# Nanobody substitutions against fungal 60S ribosomal protein L12

Target, fungal 60S ribosomal protein L12: MPPKMDPNEIKVIHLRATGGEVGASSALAPKIGPLGLSPKKVGEDIAKATGDWKGLRVTVKLTIQNRQAAVSVVPSASSLVIKALKEPPRDRKKEKNIKHTKSVPLDEIINIARTMRFKSMAKDLKGTVKEILGTAFSTGCQVDGRSPKDVSDDIESGEIEIPEE

Starting nanobody, numbered sequentially along the chain: QVQLQESGGGLVQAGSSLRLACAATGSILRIYSMGWYRQAPGKQRGMVAIIYSKGKTHYADSVKGRFTISRDNAKNTVYLQMNSLKPEDTATYYCHAYVLALIGGLPEYGLYWGQGTQVTVSS

Co-folded model of the target and the binder:
């Protein structure tokens, strides 16, 4: 029998799903059954919430309170970095050799790290921030007008302070 | 509620100086960074200068040597001294801050932007 939930207690679970599809409940049941949730109902909610992503593998966030689950889609780290650049769409065929010279504020990287914390193997937020800086480097953008690697070095040395959570 | 208020913009001739100020108000517990971004018509918003909590500063290459960022921690205010202004410095300048503040009595991190102040440099 699942334990009685405190009405004010909030639990968060992240899952991979195929957008718009009611997934196999055998993978879902062990994760949410003990929380007093119906795997069938949650599976249907995920399919409904991911309708705009039909056929694509996406990460979903379940926010669980008082035996109710709210479902939301979690964007990828690279898409969040690109969104933070606020860059207009490019015609890649015409602009193949354009260098990325735009800069993202470090505080946007920290927010992305908070959003992506669930996927991180790092012990703390600082480690997750360094992972997102790696993504920024691969995307070809700067952070605070600098190479993401230089920013990461300053974080490691303690010259740039990162919140613990 | 945290708010950023910019001041000091205006119309000046090339070679002139301006000093921007940005005051952060609200129940602020800690400021992790403050800085300035700018956006000219048809251009992306770009970093100009930033100062971190421990005092380290960084500048965009286009303003290095001409602009100086500084702060007054007692007033939660950051300043941008802009010397030797050029027409290409013409833009709306936005203050930016990453802070920990009390929101409804609870500590919350937040990213805040000012409303912007116009700087126009005529040739």

All structures were computed, so every binding effect is a prediction rather than a measurement.

## 1. Ser53 to Glu

Binder Ser53, in CDR2, hydrogen-bonded to target Glu161. Glutamate, placed in the starting design, shifted predicted binding unfavorably. The variant had no reliable pose, so repulsion between the two carboxylates was only an inference.

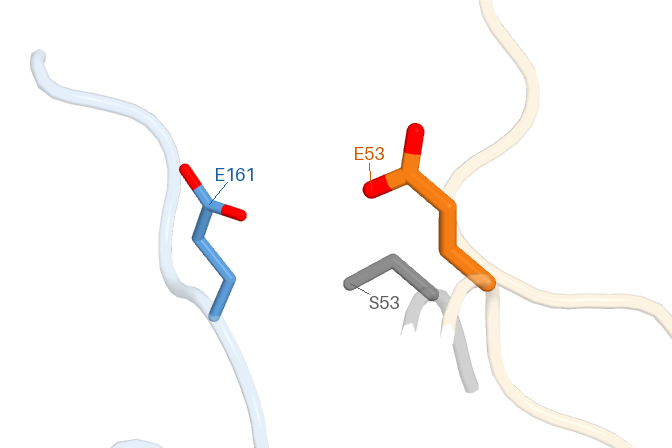
Ser53 to Glu beside target Glu161, with the old side chain gray, the new one orange and target residues blue. Only one of the repeated predictions is pictured each time, with dashes for its possible hydrogen bonds; the description keeps to bonds found in a majority of the models.

## 2. Arg30 to Lys

Binder Arg30, in CDR1, formed a salt bridge with target Glu161. I read the substitution as a predicted gain, and the variant became the incumbent. Lysine kept the bridge while some packing elsewhere disappeared, so the contacts did not explain the improvement.

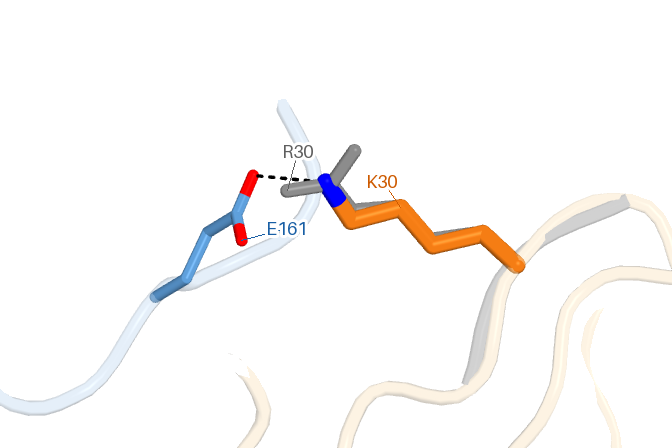
Arg30 to Lys near target Glu161, with the old binder overlaid on the new pose.

## 3. Ser53 to Gln

Binder Ser53 still hydrogen-bonded to target Glu161. The glutamine variant was predicted to engage the target less strongly than the incumbent did. It could not be placed with confidence. Since neutral glutamine and acidic glutamate both lost ground, side-chain length seemed a better explanation than charge alone.

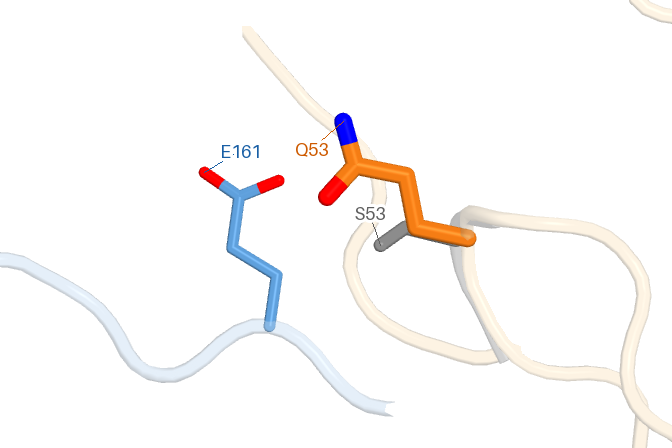
Ser53 to Gln beside target Glu161.

## 4. Tyr52 to His

Binder Tyr52, in CDR2, hydrogen-bonded to target Asp144 and rested against Ile160. Histidine, placed in the incumbent, shifted predicted binding sharply for the worse. No dependable pose emerged, but the shorter ring may have been unable to serve both partners.

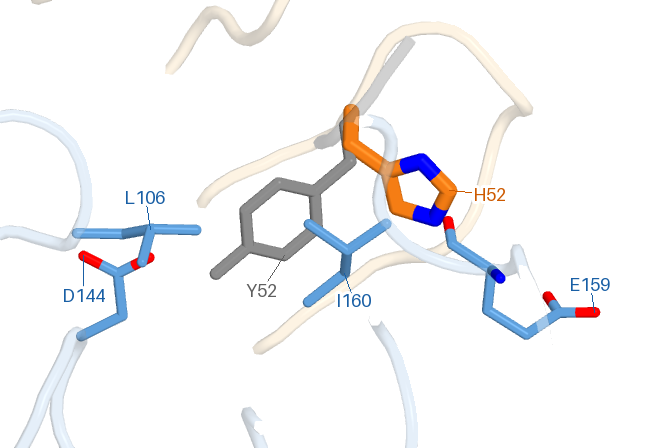
Tyr52 to His, overlaid on the earlier pose, with target Leu106, Asp144, Glu159 and Ile160.

## 5. Lys56 to Arg and Tyr109 to Trp

Binder Lys56, in CDR2, formed a salt bridge with target Asp154, touched Glu159 and lay near the like-charged Arg146. Binder Tyr109, in CDR3, leaned on target Arg114 and Pro163. As I saw it, the pair was a loss for predicted binding.

Arg56 preserved the lysine's contacts, whereas Trp109 kept only Pro163. Losing contact with target Arg114 was a plausible cause, though neither substitution was tested alone.

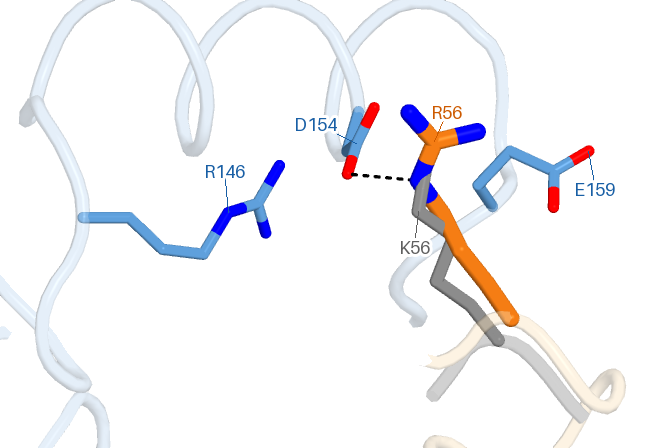
Lys56 to Arg among target Arg146, Asp154 and Glu159.

## 6. Leu106 to Arg and Tyr109 to Leu

In the binder's CDR3, Leu106 had no consistent partner, while Tyr109 lay against target Arg114 and Pro163. The variant was predicted to engage the target more strongly than the incumbent did, and both substitutions were carried forward.

Arg106 also lacked a steady partner, and Leu109 kept the tyrosine's contacts. Elsewhere, binder His96 gained a hydrogen bond to target Asp107 and contact with Pro105, while binder Lys54 met target Glu161 and binder Lys56 left target Glu159. Added positive charge might have suited this acidic surface, but the credit belonged to the pair.

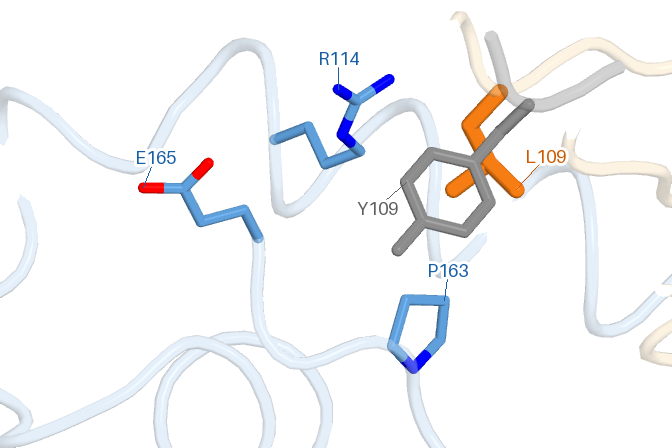
Tyr109 to Leu with target Arg114, Pro163 and Glu165.

## 7. Leu111 to Ser

Binder Leu111, in CDR3, sat against target Asp107 and Glu108. Serine, placed in the incumbent, shifted predicted binding favorably and was kept.

Ser111 hydrogen-bonded to Asp107, and a hydroxyl probably suited these carboxylates better than a hydrocarbon had. Binder Lys56 also gained a salt bridge to target Glu159 and binder Ile50 met target Asp144, although binder His96 left target Pro105.

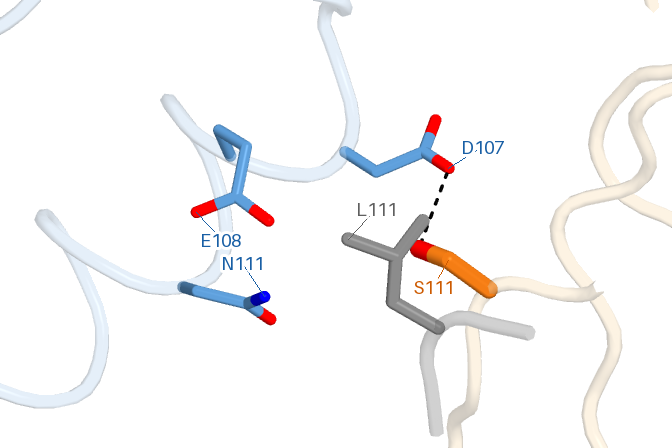
Leu111 to Ser with target Asp107, Glu108 and Asn111.

## 8. Tyr98 to Ile

Binder Tyr98, in CDR3, lay against a target helix, touching Asp107 and Ile110 and hydrogen-bonding to Asn111. I read isoleucine as a large predicted loss. It touched only Asp107, probably lacking the ring's reach as well as its hydroxyl. The bridge from binder Lys56 to target Glu159 also disappeared.

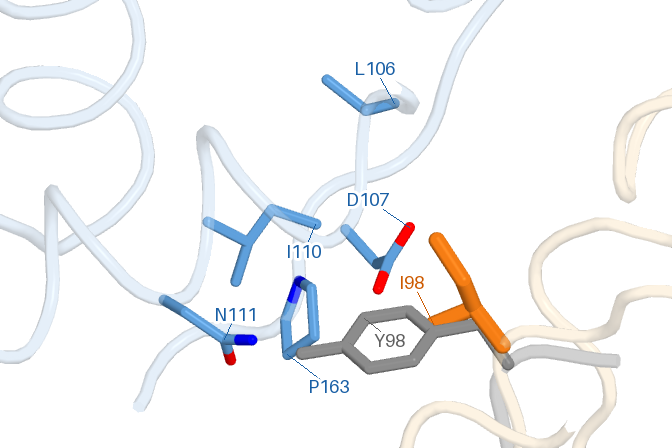
Tyr98 to Ile with target Leu106, Asp107, Ile110, Asn111 and Pro163.

## 9. Tyr98 to Leu

Leucine next replaced the same binder tyrosine, which spanned target Asp107, Ile110 and Asn111. This variant was predicted to engage the target far less strongly than the incumbent did.

Leu98 likewise reached only Asp107. Binder His96 lost its hydrogen bond to that aspartate, and binder Lys56 its bridge to target Glu159. Hydrophobicity alone seemed insufficient, whichever way the side chain branched.

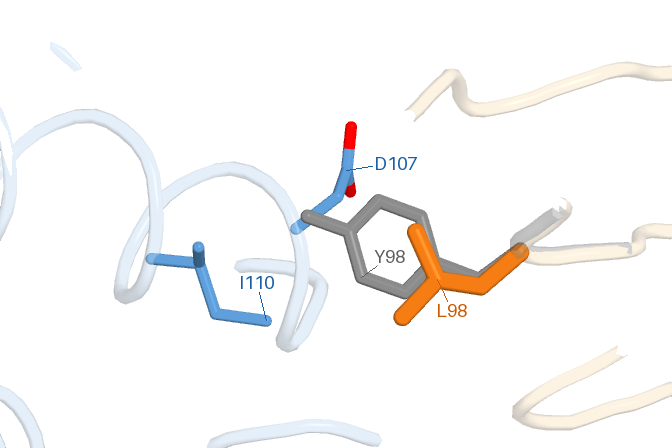
Tyr98 to Leu near target Asp107 and Ile110, with the old binder overlaid on the new pose.

## 10. Tyr98 to Leu and Ser111 to Glu

Binder Tyr98 contacted target Asp107, Ile110 and Asn111, and binder Ser111 hydrogen-bonded to the same aspartate. Placed together in the incumbent, the substitutions greatly weakened predicted binding.

Leu98 again kept only Asp107, while Glu111 touched target Pro105 and brought negative charge against Asp107. Among other changes, binder Leu109 traded target Arg114 for Ile110. Leu98 alone had already caused a large loss, so any cost of the glutamate remained unresolved.

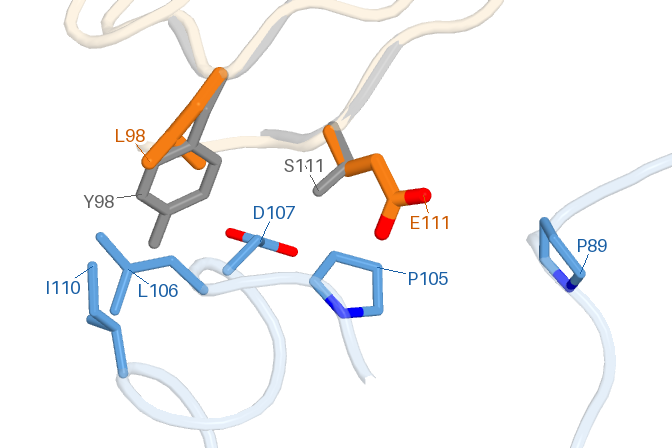
Tyr98 to Leu and Ser111 to Glu near target Pro105, Asp107 and Ile110, with the old binder overlaid on the new pose.

## 11. Lys30 to Ser and His58 to Tyr

Binder Lys30 formed a salt bridge with target Glu161, and binder His58, in CDR2, rested on target Arg146. To my eye, the pair was a predicted loss.

Tyr58 added hydrogen bonds to target Arg146 and Asp154, but Ser30 had no stable partner and binder Lys56 lost its bridge to target Glu159. The missing charge pairs may have outweighed the new bonds, although the substitutions were not separated.

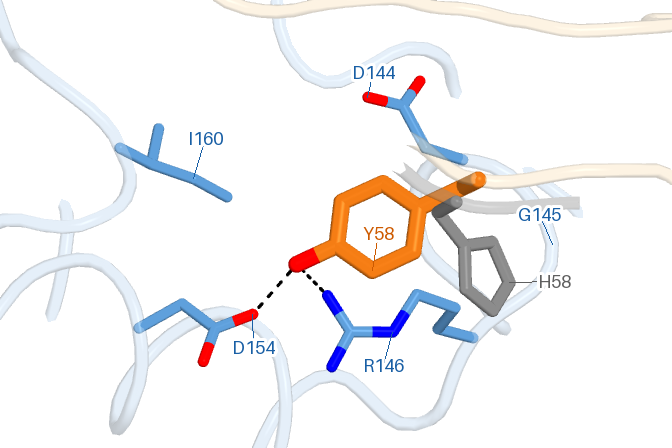
His58 to Tyr with target Asp144, Gly145, Arg146, Asp154 and Ile160.

## 12. Leu109 to Tyr

Binder Leu109, touching target Arg114 and Pro163, was returned to tyrosine. The variant was predicted to engage the target about as strongly as the incumbent did, so leucine stayed.

Tyr109 kept both partners, while binder Tyr98 moved its hydrogen bond from target Asn111 to Arg114. The tie hinted that Arg106 mattered more in variant 6, although the background had since changed.

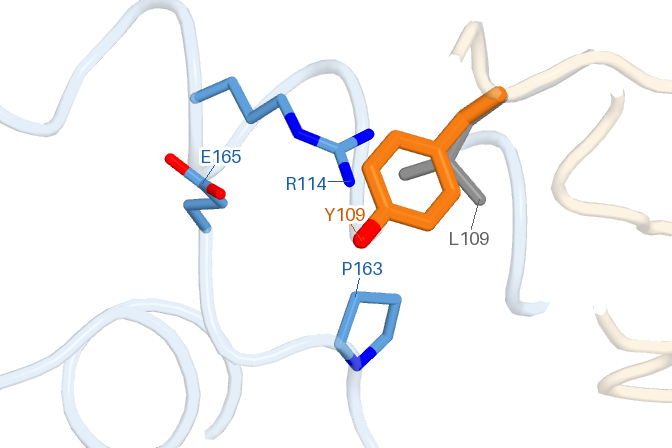
Leu109 to Tyr with target Arg114, Pro163 and Glu165.

## 13. Ile50 to Leu

Binder Ile50, in CDR2, touched target Asp144. Leucine, placed in the incumbent, left predicted binding about where it was and was not adopted. It made the same contact, suggesting that branching mattered little here.

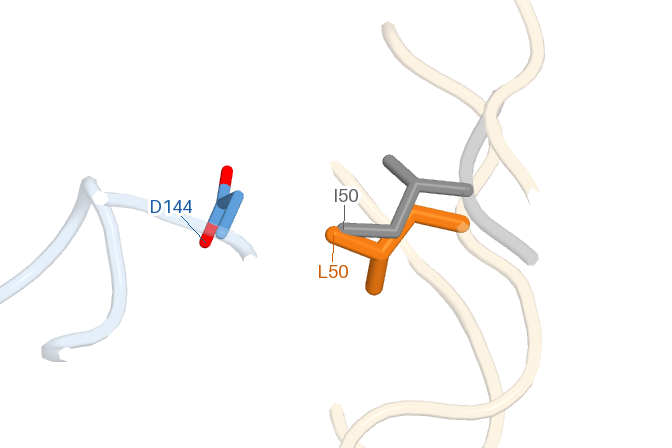
Ile50 to Leu beside target Asp144.

## 14. Lys56 to Gly

Binder Lys56 formed salt bridges with target Asp154 and Glu159, close to the positive Arg146. I judged glycine a large loss for predicted binding.

Gly56 made no lasting contact, and new hydrogen bonds from binder Lys54 and His58 did not compensate. The bridges probably outweighed any repulsion from Arg146, and glycine may also have loosened the loop.

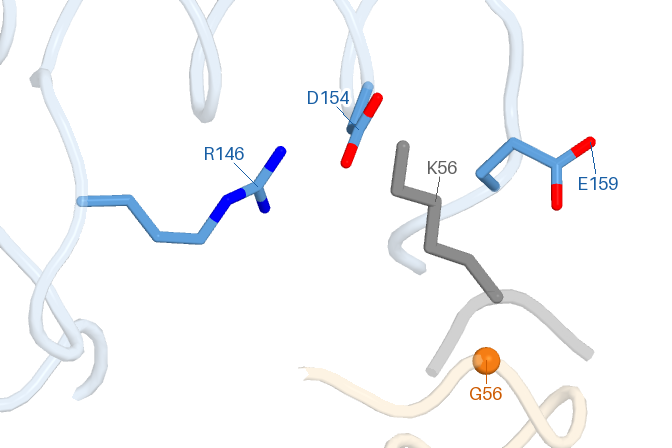
Lys56 to Gly among target Arg146, Asp154 and Glu159.

## 15. Ser111 to Arg

Binder Ser111 hydrogen-bonded to target Asp107. The arginine variant was predicted to engage the target about as strongly as the incumbent did, and serine stayed. Arg111 lay against Asp107 and formed a salt bridge with target Glu108, apparently exchanging one useful polar contact for another.

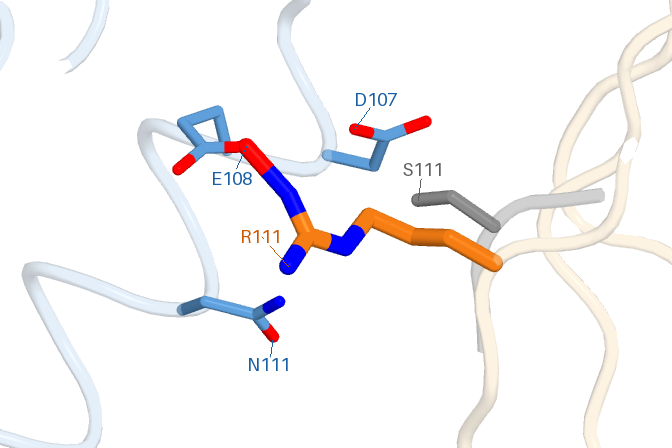
Ser111 to Arg with target Asp107, Glu108 and Asn111.

## The final design and what the predictions favored

Variant 7 was the best design, with predicted binding far better than the start. It carried Arg30 to Lys, Leu106 to Arg, Tyr109 to Leu and Leu111 to Ser.

Final sequence: QVQLQESGGGLVQAGSSLRLACAATGSILKIYSMGWYRQAPGKQRGMVAIIYSKGKTHYADSVKGRFTISRDNAKNTVYLQMNSLKPEDTATYYCHAYVLALIGGRPELGSYWGQGTQVTVSS

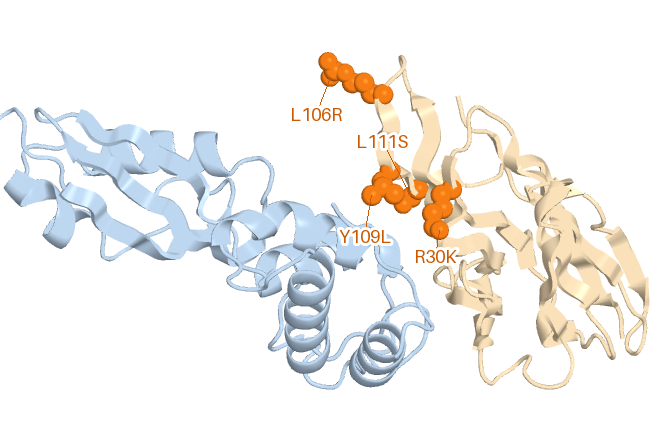
The final complex, with the target pale blue, the binder pale orange and side chains that differ from the start as orange spheres.

The predictions favored positive charges and hydrogen-bond donors against this largely acidic site. Binder Tyr52, Lys56 and Tyr98 appeared to carry the interface: one tyrosine spanning target Asp144 and Ile160, a lysine bridging Asp154 and Glu159, and another tyrosine covering the helix around Ile110. Target Glu161 was best served by lysine at binder position 30 and a small serine at 53.

At binder position 111, serine or arginine suited the neighboring acids better than leucine. Position 109 accepted leucine or tyrosine, and position 50 isoleucine or leucine. Arginine at 106 may have helped, despite having no steady contact.

The predictions argued against lengthening binder Ser53, replacing Tyr52 with histidine, making Tyr98 aliphatic or removing the Lys56 side chain.